# Designing a nanobody against a MoaD/ThiS family protein

The site on this MoaD/ThiS family protein from Desulfurococcaceae posed a problem of mixed chemistry. A glutamate-rich strand ran beside a helix bearing acidic, basic and hydroxyl side chains, with leucines between them. A binder had to cover these nonpolar patches while compensating the polar groups that it took away from water.

The target sequence was: MPRIIVEYKMWLREKIGKEYEELELSPGSTLADLVTELVSKYSVLKNIMGDHGGTGLITLVNGRTVPSNYVLKDGDKVIVLPPVSGG

The starting nanobody, of 121 residues, was: EVQLVESGGGLVQAGGSLRLSCAASGRTSSIYAMGWFRQAPGKERTFVARISLSVGIRYYADSVKGRFTISRDNAKNTVYLQMNSLKPEDTAIYYCAADLGLNDGDEYNYWGQGTQVTVSS

Predicted complex (target, then binder):
């Protein structure tokens, strides 16, 4: 069972109420699956995805961008950033 | 309306194992996630574990990681909590809860009546 850490950066930390959380995934779970879970759990993330003058959530896996179908692996660190203002 | 019924509690010696079950009935198609909470005498109810029923992502409190496993059946109407390596501090009433997909965190809409777990030293 892959275990990952999700870190919330910038003002997302205060809105979500935590700096990070650990999740256990089913084997084969993708970044898209993770985003689906997080936006379902946190209204601030759902609003960012829905409130889109062309900007969505920014996610980094181990410091880099990956396709949404990237299969998450045990020990992956996913950073969630709000979109850059000015959009 | 959703009804939740816990079972599987009991008395067990430290180091032992128990498996709790929570059967959901009623409008179960509305349930986004199910979880387990526990309340020791004189203490506030605390989070134990959660499973998202759509994608199967699992969350655990730090105090139970590596010892407890949450799971669900294929019909997604029953969730289980496998509790291994039990300690006296795990003694509590264990409650099942159902989250219908409200967008904010730990808010659960329906609660079971609880099942007692007692771990003797």
């Amino acid at each position: 069972m892959p275990r990952i850490i999700v870190e919330y950066k910038m003002w997302l930390r205060e809105k979500i109420g935590k700096e990070y959380e650990e999740l256990e995934l089913s084997p084969g779970s993708t970044l898209a699956d993770l985003v689906t879970e997080l936006v379902s759990k946190y209204s601030v993330l759902k609003n960012i995805m829905g409130d889109h003058g062309g900007t969505g959530l920014i996610t980094l896996v181990n410091g880099r961008t990956v396709p949404s179908n990237y299969v998450l692996k045990d020990g992956d660190k996913v950073i969630v950033l709000p979109p850059v203002s000015g959009g | 309306e959703v009804q939740l019924v816990e079972s599987g509690g009991g008395l067990v010696q430290a180091g032992g194992s128990l498996r709790l079950s929570c059967a959901a009935s009623g409008r179960t198609s509305s349930i986004y996630a199910m979880g387990w909470f526990r309340q020791a005498p004189g203490k506030e109810r605390t989070f134990v574990a959660r499973i998202s029923l759509s994608v199967g992502i699992r969350y655990y409190a730090d105090s139970v990681k590596g010892r407890f496993t949450i799971s669900r059946d294929n019909a997604k109407n029953t969730v289980y909590l496998q509790m291994n390596s039990l300690k006296p501090e795990d003694t509590a009433i264990y409650y099942c809860a159902a989250d219908l997909g409200l967008n904010d965190g730990d808010e659960y809409n329906y609660w079971g009546q609880g099942t007692q777990v007692t771990v003797s030293s």

Residues were numbered sequentially along each chain, without an antibody numbering scheme. All structures and outcomes described here were model predictions, not experimental results.

At the outset, the binder's CDR2 loop lay across the target's strand and helix, CDR1 and CDR3 touched the helix, and framework K65 formed a salt bridge with target E22. At each step, a script applied edits to the template, meaning the best design so far. Edited positions always belong to the binder, and their contact partners to the target.

## 1. V55T and N103Y

V55 in CDR2 only grazed S26, D33 and E37, and N103 in CDR3 grazed K41. With V55T and N103Y in place, the binder was predicted to bind better, and it became the template.

T55 rested against E37 and hydrogen-bonded to it, while Y103 found no lasting partner. Threonine resembles valine in shape but offers a hydroxyl to the carboxylate. This was the likelier source of the gain, although neither edit was tried alone.

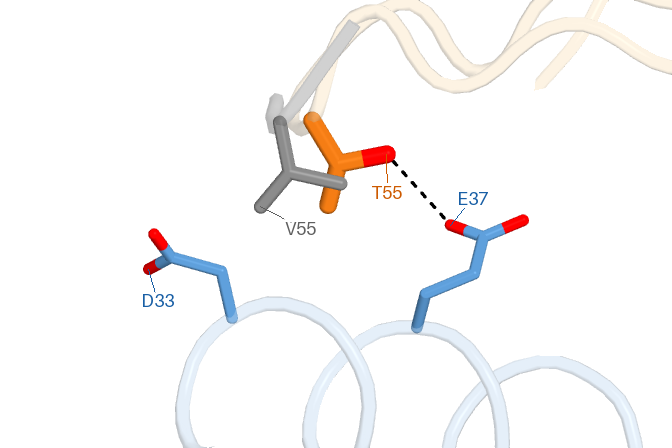
V55T is shown with target D33 and E37, with the old side chain gray, the new one orange and target residues blue, as in all close-ups. Only one of the repeated predictions is pictured each time, with dashes for its possible hydrogen bonds; the description keeps to bonds found in a majority of the models.

## 2. S52D, I57L and R58K

In CDR2, S52 hydrogen-bonded to E37, I57 lay against L23, L25, L34 and E37, and the R58 backbone paired with that of E24. For the S52D, I57L and R58K variant, predicted binding was far weaker, and the template was kept.

No reliable complex emerged, so new contacts could not be read. Aspartate at 52 would have confronted E37 with a like charge, a plausible but unisolated cause.

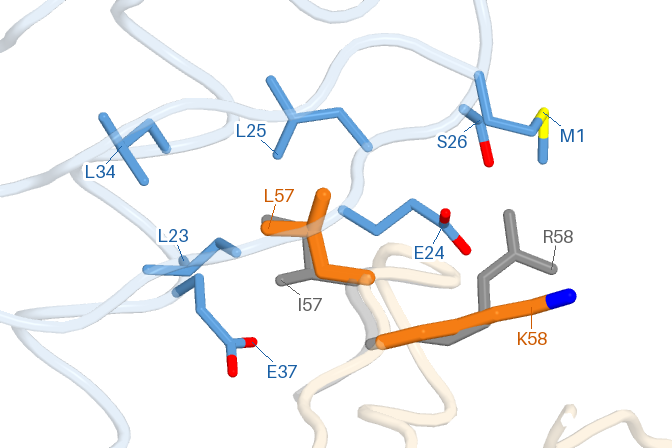
I57L and R58K are overlaid on the template complex near target L23, E24, L25 and E37.

## 3. S52Y and R58H

S52Y and R58H again altered the serine bonded to E37 and the arginine paired with E24. Predicted affinity after these edits was greatly reduced, and both were discarded.

The variant could not be placed with confidence. Tyrosine retains a hydroxyl but holds it much farther from the backbone, probably too far for a partner within serine's reach.

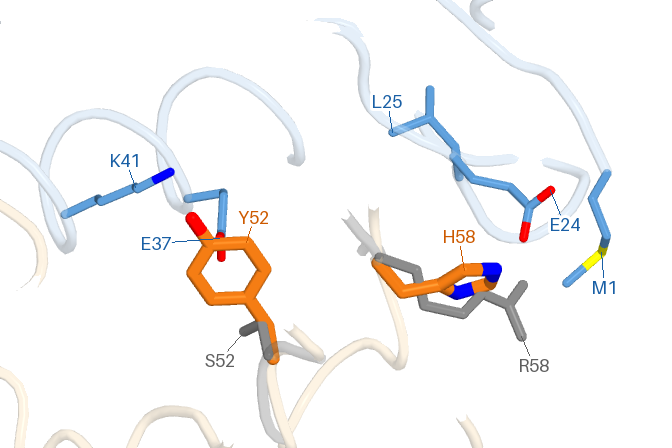
S52Y and R58H are overlaid on the template complex near target E24, E37 and K41.

## 4. R50K, S52A and R58Y

R50 in CDR2 sat near the like-charged K41, while S52 and R58 held E37 and E24. Against the template, the R50K, S52A and R58Y variant lost heavily on predicted affinity and was dropped.

Its binding mode was unresolved. Alanine should fit wherever serine does, which suggested that the missing hydroxyl mattered, though the other edits could have been responsible.

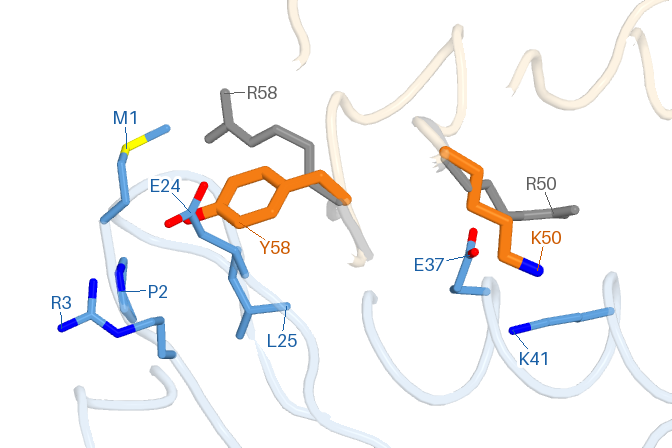
R50K and R58Y are overlaid on the template complex near target E24, E37 and K41.

## 5. Y32K and Y59S

Y32 in CDR1 touched S40 and hydrogen-bonded to the side chain and backbone of E37. Y59 in CDR2 covered L23, E37 and K41 and also bonded to E37. Relative to the template, Y32K with Y59S lowered the predicted affinity, and neither was retained.

K32 merely brushed S40, and S59 brushed E22 and L23. Binder R50 gained a salt bridge to E37, which apparently could not replace the packing and hydrogen bonds of the aromatic residues.

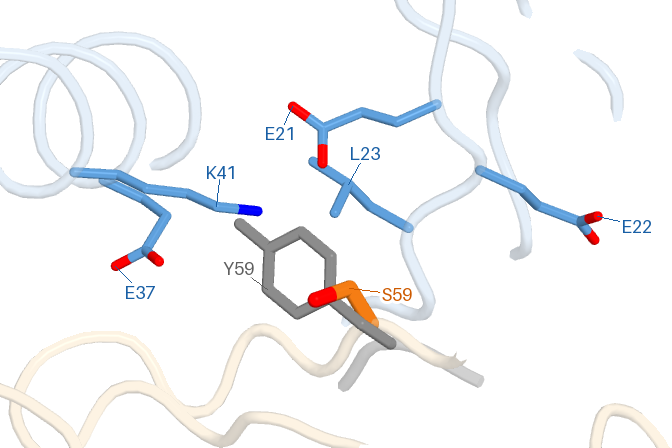
Y59S is shown with target E22, L23, E37 and K41.

## 6. Y32D, G56P and Y59I

Y32D and Y59I replaced the same E37-bound tyrosines, and G56P replaced a CDR2 glycine that skimmed E24 and S26. The predicted interaction suffered severely, so the template stood.

No trustworthy arrangement was found. Aspartate could have repelled E37, isoleucine could not hydrogen-bond to it through its side chain, and proline may have distorted the loop.

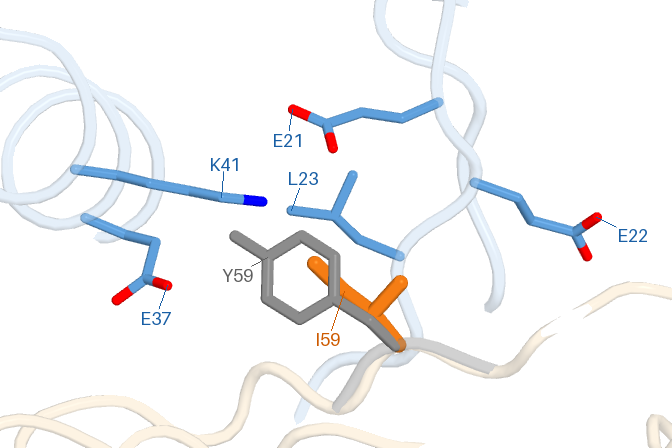
Y59I is overlaid on the template complex near target L23, E37 and K41.

## 7. I31L, S54I and Y108F

I31 in CDR1, S54 in CDR2 and Y108 in CDR3 had no persistent contact with the target. With I31L, S54I and Y108F in place, the binder was expected to bind better, and all three entered the template.

I54 lightly touched T36, while L31 and F108 stayed clear. Elsewhere, binder R50 settled against K41 and binder Y32 lost its hydrogen bonds to E37, which therefore seemed dispensable. These shifts did not clearly explain the gain.

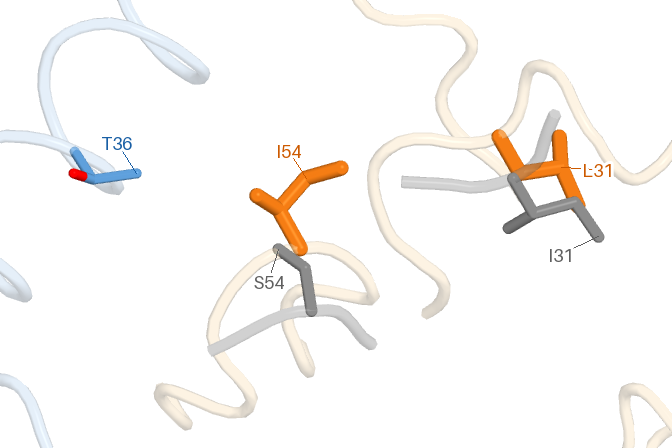
S54I and I31L are shown with target T36.

## 8. Y32F, T55D and Y59L

Y32 now rested only on S40. T55 touched T36, Y59 spanned E21, L23 and K41, and both lay against E37 and bonded to it. For the Y32F, T55D and Y59L variant, modelled binding was much poorer, and the edits were rejected.

The complex was too uncertain to interpret. The edits at 55 and 59 removed hydroxyls serving E37 and put a negative charge beside it, which probably outweighed the mild change at 32.

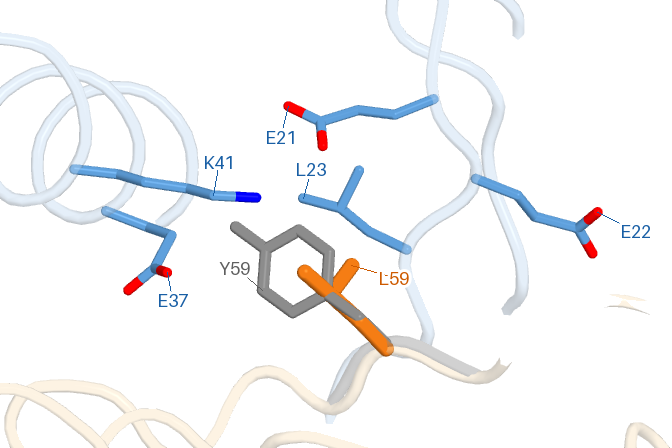
Y59L is overlaid on the template complex near target E21, L23, E37 and K41.

## 9. R58N and G105Y

R58 and CDR3 residue G105 made backbone-to-backbone hydrogen bonds with E24 and K41, respectively. Computed affinity after R58N and G105Y fell sharply, leaving the template unchanged.

No dependable structure resulted. Backbone bonds can survive substitution in principle, but glycine permits close approaches and conformations that tyrosine may have prevented.

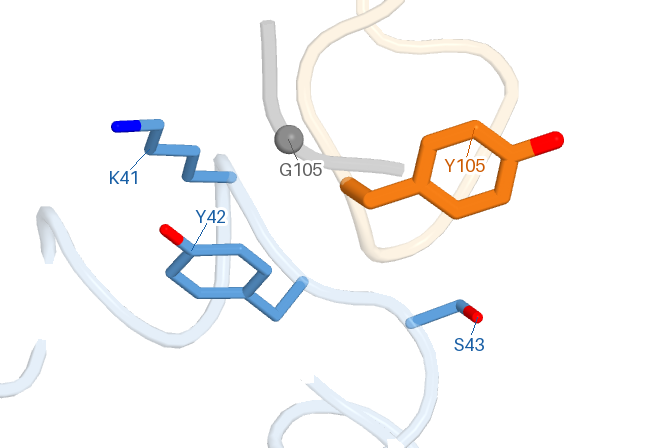
G105Y is overlaid on the template complex near target K41, Y42 and S43.

## 10. T55H, R58K and D104K

T55 bonded to E37 and R58 to E24, while D104 in CDR3 lay against Y42 and S43 and hydrogen-bonded to the latter. Against the template, the T55H, R58K and D104K variant lost badly on predicted affinity and was set aside.

Its placement was unreliable. Histidine may have been too bulky at 55, and lysine at 104 brought positive charge toward a region flanked by target lysines.

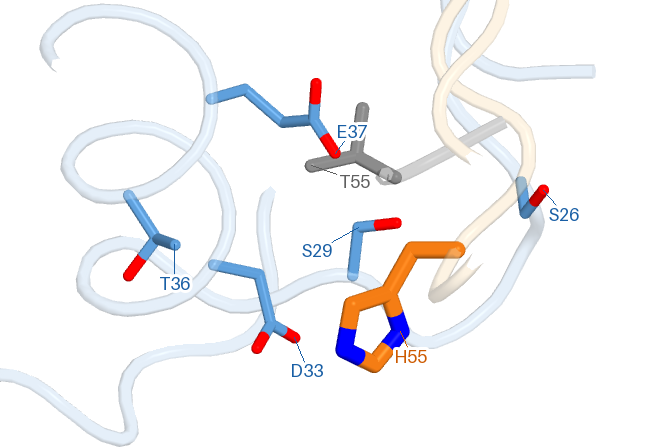
T55H is shown with target D33, T36 and E37.

## 11. G101R, L102G and E107N

None of the CDR3 residues G101, L102 and E107 touched the target consistently. Relative to the template, G101R, L102G and E107N raised the predicted affinity greatly, and this variant became the new template.

G102 only brushed S40, and R101 and N107 made no stable contact. However, binder Y103 now lay on V39 and paired its backbone with S40, and binder R58 leaned on E24. Binder D104 gave up Y42 and the S43 backbone, and binder I57 left L34. Moving the glycine may have let CDR3 reshape against the helix, and the more positive charge may have suited the acidic site.

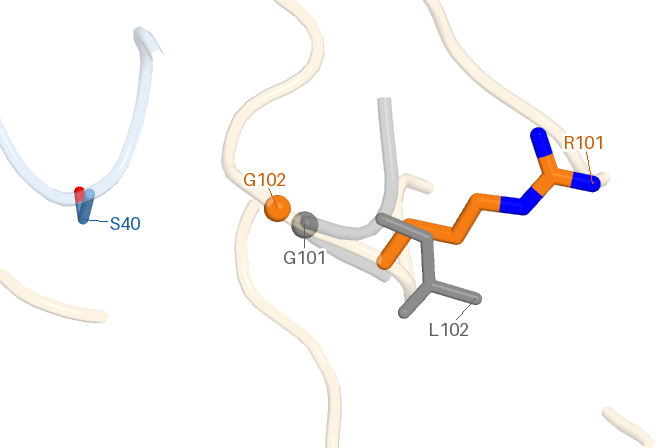
L102G and G101R are shown with target S40, with the previous binder overlaid on the new complex.

## 12. S52R and Y103L

S52 still bonded to E37. Y103 now covered V39, S40, S43 and K46, with backbone hydrogen bonds to both serines. Under S52R and Y103L, the modelled interaction suffered greatly, and neither edit was kept.

No credible complex was obtained. Arginine complements glutamate in charge but was probably too long here, and leucine lacked tyrosine's broad, flat surface.

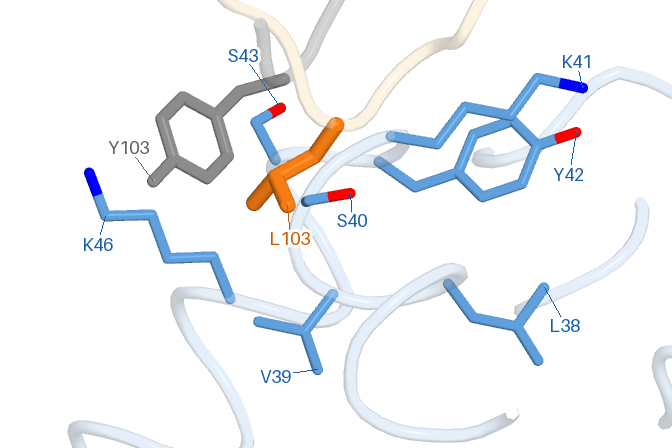
Y103L is overlaid on the template complex near target V39, S40, S43 and K46.

## 13. L100E and F108Y

L100 and F108 in CDR3 made no sustained target contact. With L100E and F108Y in place, the latter restoring the original residue, the binder was predicted to bind far worse, and the template remained.

Neither new residue engaged the target, yet binder Y103 lost its packing on V39 and S40, and binder T55 left T36. The effect appeared indirect, perhaps because nonpolar side chains had supported the loop's shape.

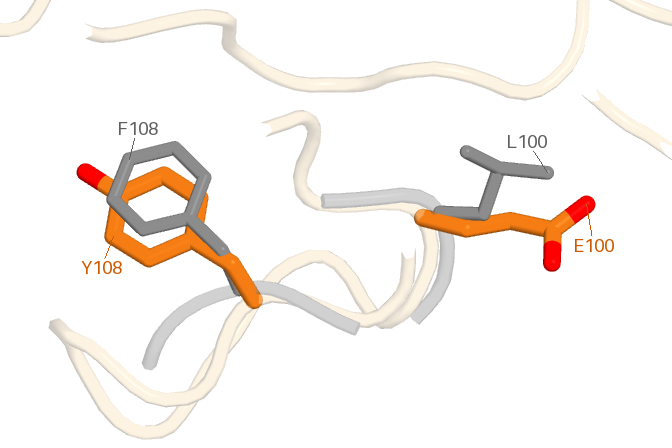
L100E and F108Y are shown, with no target residue near enough to draw.

## 14. G56A, G102T and Y103S

G56 had no regular partner, G102 skimmed S40, and Y103 covered the helix from V39 to K46. For the G56A, G102T and Y103S variant, predicted binding was far weaker, so it was abandoned.

A56 grazed E24 and S26, but T102 and S103 held no lasting contact. Binder I57 regained L34, while salt bridges from binder R58 to E24 and binder D106 to K18 disappeared. Losing both the ring and its flexible neighbour probably loosened CDR3.

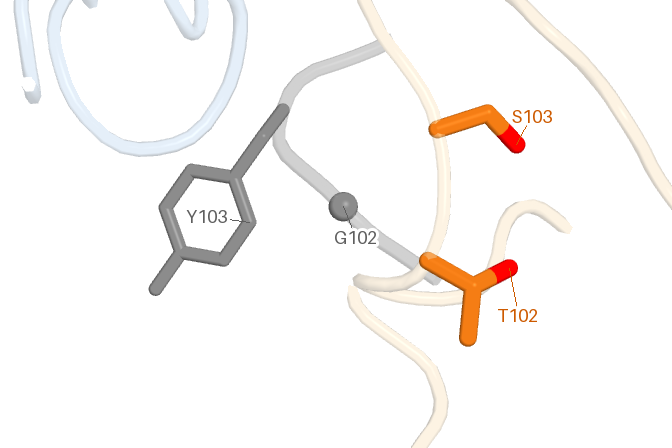
Y103S and G102T are shown with the template overlaid on the variant complex, with no target residue near enough to draw.

## 15. I54K, L100E and N107D

I54 lightly touched T36 and S40, whereas L100 and N107 had no stable partners. Predicted affinity after I54K, L100E and N107D was much reduced, and the edits were not adopted.

None of the new residues held the target, and binder D106 moved away from the like-charged E21, so contacts did not explain the loss. L100E, shared with step 13, was a suspect, as was the added negative charge in CDR3 generally.

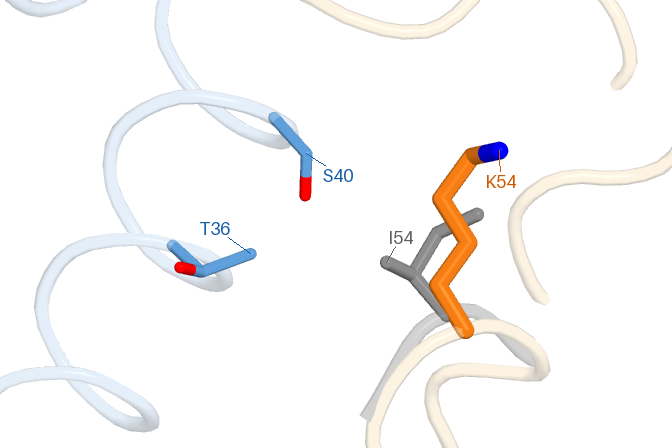
I54K is shown with target T36 and S40.

## 16. Y59H and Y103R

Y59 bridged the strand and helix and bonded to E37, while Y103 lay along V39, S40, S43 and K46. Against the template, the Y59H and Y103R variant lost by a wide margin on computed affinity and was discarded.

Its position was indeterminate. Histidine may have been too short to reach E37, and arginine would have placed a positive charge near K46.

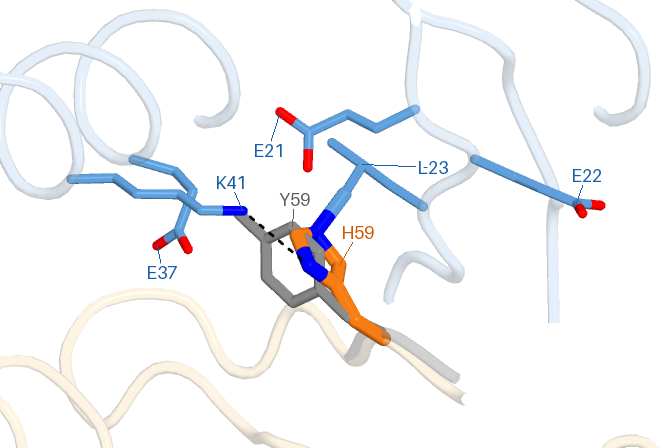
Y59H is shown with target E21, L23, E37 and K41.

## 17. R50Y, R58L and Y59F

R50 lay against K41, R58 held E24 by backbone pairing, packing and a salt bridge, and Y59 bonded to E37. Relative to the template, R50Y, R58L and Y59F lowered the expected affinity steeply, and none was carried forward.

No convincing complex formed in the prediction. Removing the like charge near K41 apparently did not offset losing arginine's charge at 58 and the hydroxyl at 59, although tyrosine at 50 may itself have fitted poorly.

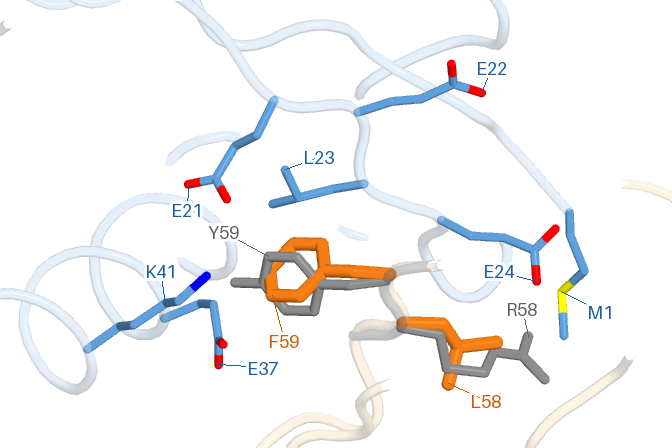
Y59F and R58L are overlaid on the template complex near target L23, E24, E37 and K41.

## 18. S52I and I57L

S52 bonded to E37, and I57 nestled against L23, L25 and E37. Under S52I and I57L, the predicted interaction suffered badly, and the template was retained.

The binding geometry remained uncertain. Like every replacement tried at 52, isoleucine removed a short hydroxyl side chain that probably suited E37. Leucine at 57 was never tried with S52 intact, so its effect was unknown.

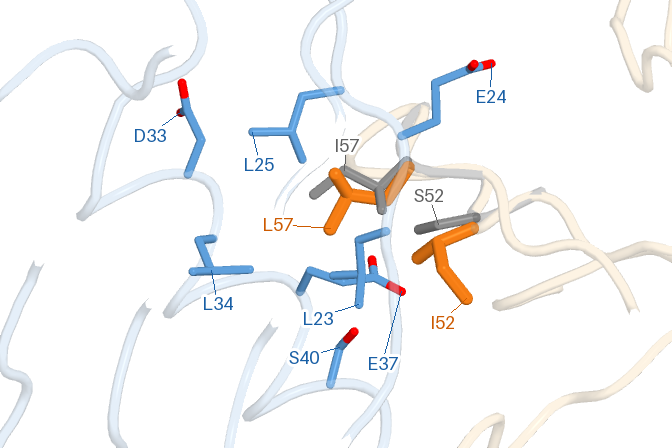
I57L and S52I are overlaid on the template complex near target L23, L25, L34 and E37.

## 19. R58L, Y103L and D104N

R58 gripped E24, Y103 covered the helix around S40 and S43, and the D104 backbone bonded to that of K41. With R58L, Y103L and D104N in place, the binder was predicted to bind far worse, and the template stayed.

No contacts could be assigned with confidence. Removing the charge at 58 and the ring at 103 plausibly weakened both sides of the interface at once.

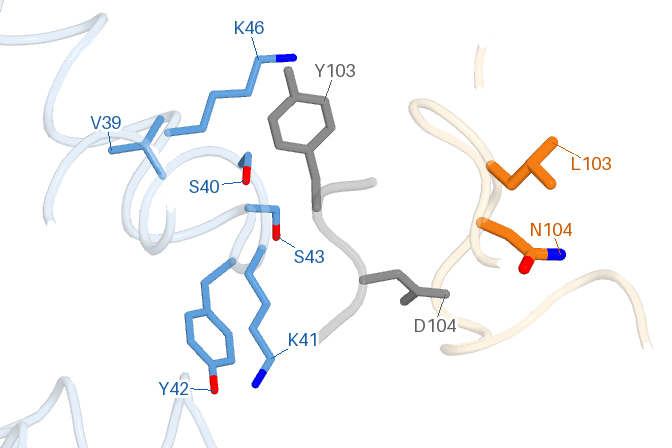
Y103L and D104N are overlaid on the template complex near target V39, S40, K41, S43 and K46.

## The resulting design and the demands of the site

The best design came from step 11 and carried I31L, S54I, V55T, G101R, L102G, N103Y, E107N and Y108F. It was predicted to bind far better than the starting nanobody, with a confidently modelled interface.

Its sequence was: EVQLVESGGGLVQAGGSLRLSCAASGRTSSLYAMGWFRQAPGKERTFVARISLITGIRYYADSVKGRFTISRDNAKNTVYLQMNSLKPEDTAIYYCAADLRGYDGDNFNYWGQGTQVTVSS

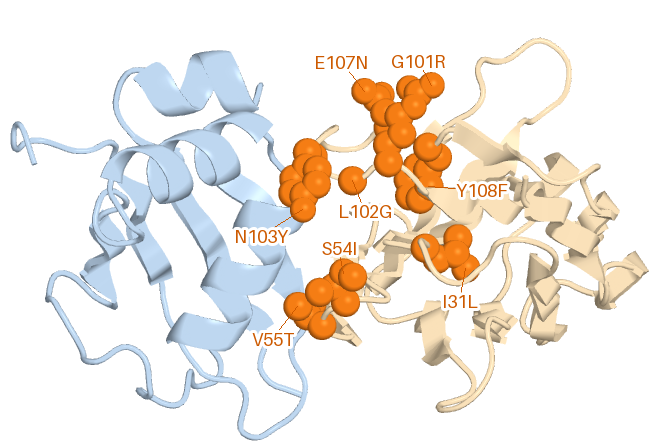
The final complex is shown with the target pale blue, the binder pale orange and side chains that differ from the start as orange spheres.

Because edits always came in groups, preferences at single positions remained inferences. The predictions favored surrounding target E37 with neutral hydroxyls, from a small serine at binder position 52, a threonine at 55 and a tyrosine at 59. Nonpolar I57 and the Y59 ring covered the neighbouring target leucines. Along the acidic strand, positive side chains were favored, with binder R58 meeting E24 and binder K65 meeting E22, supported by binder Y60 against E24.

In CDR3, the predictions favored a tyrosine at 103 lying on the target helix, glycines at 102 and 105, and a nonpolar residue at 100. The backbone from binder positions 103 to 105 bonded to target S40, K41 and S43, and binder D106 formed salt bridges with target K18 and K41.

The predictions disfavored variants that put acidic or bulky residues at 52 or 55, replaced R58, Y59 or Y103, or added negative charge at 100 or 107. Even CDR3 residues that never touched the target appeared to matter, probably by shaping the loop that did.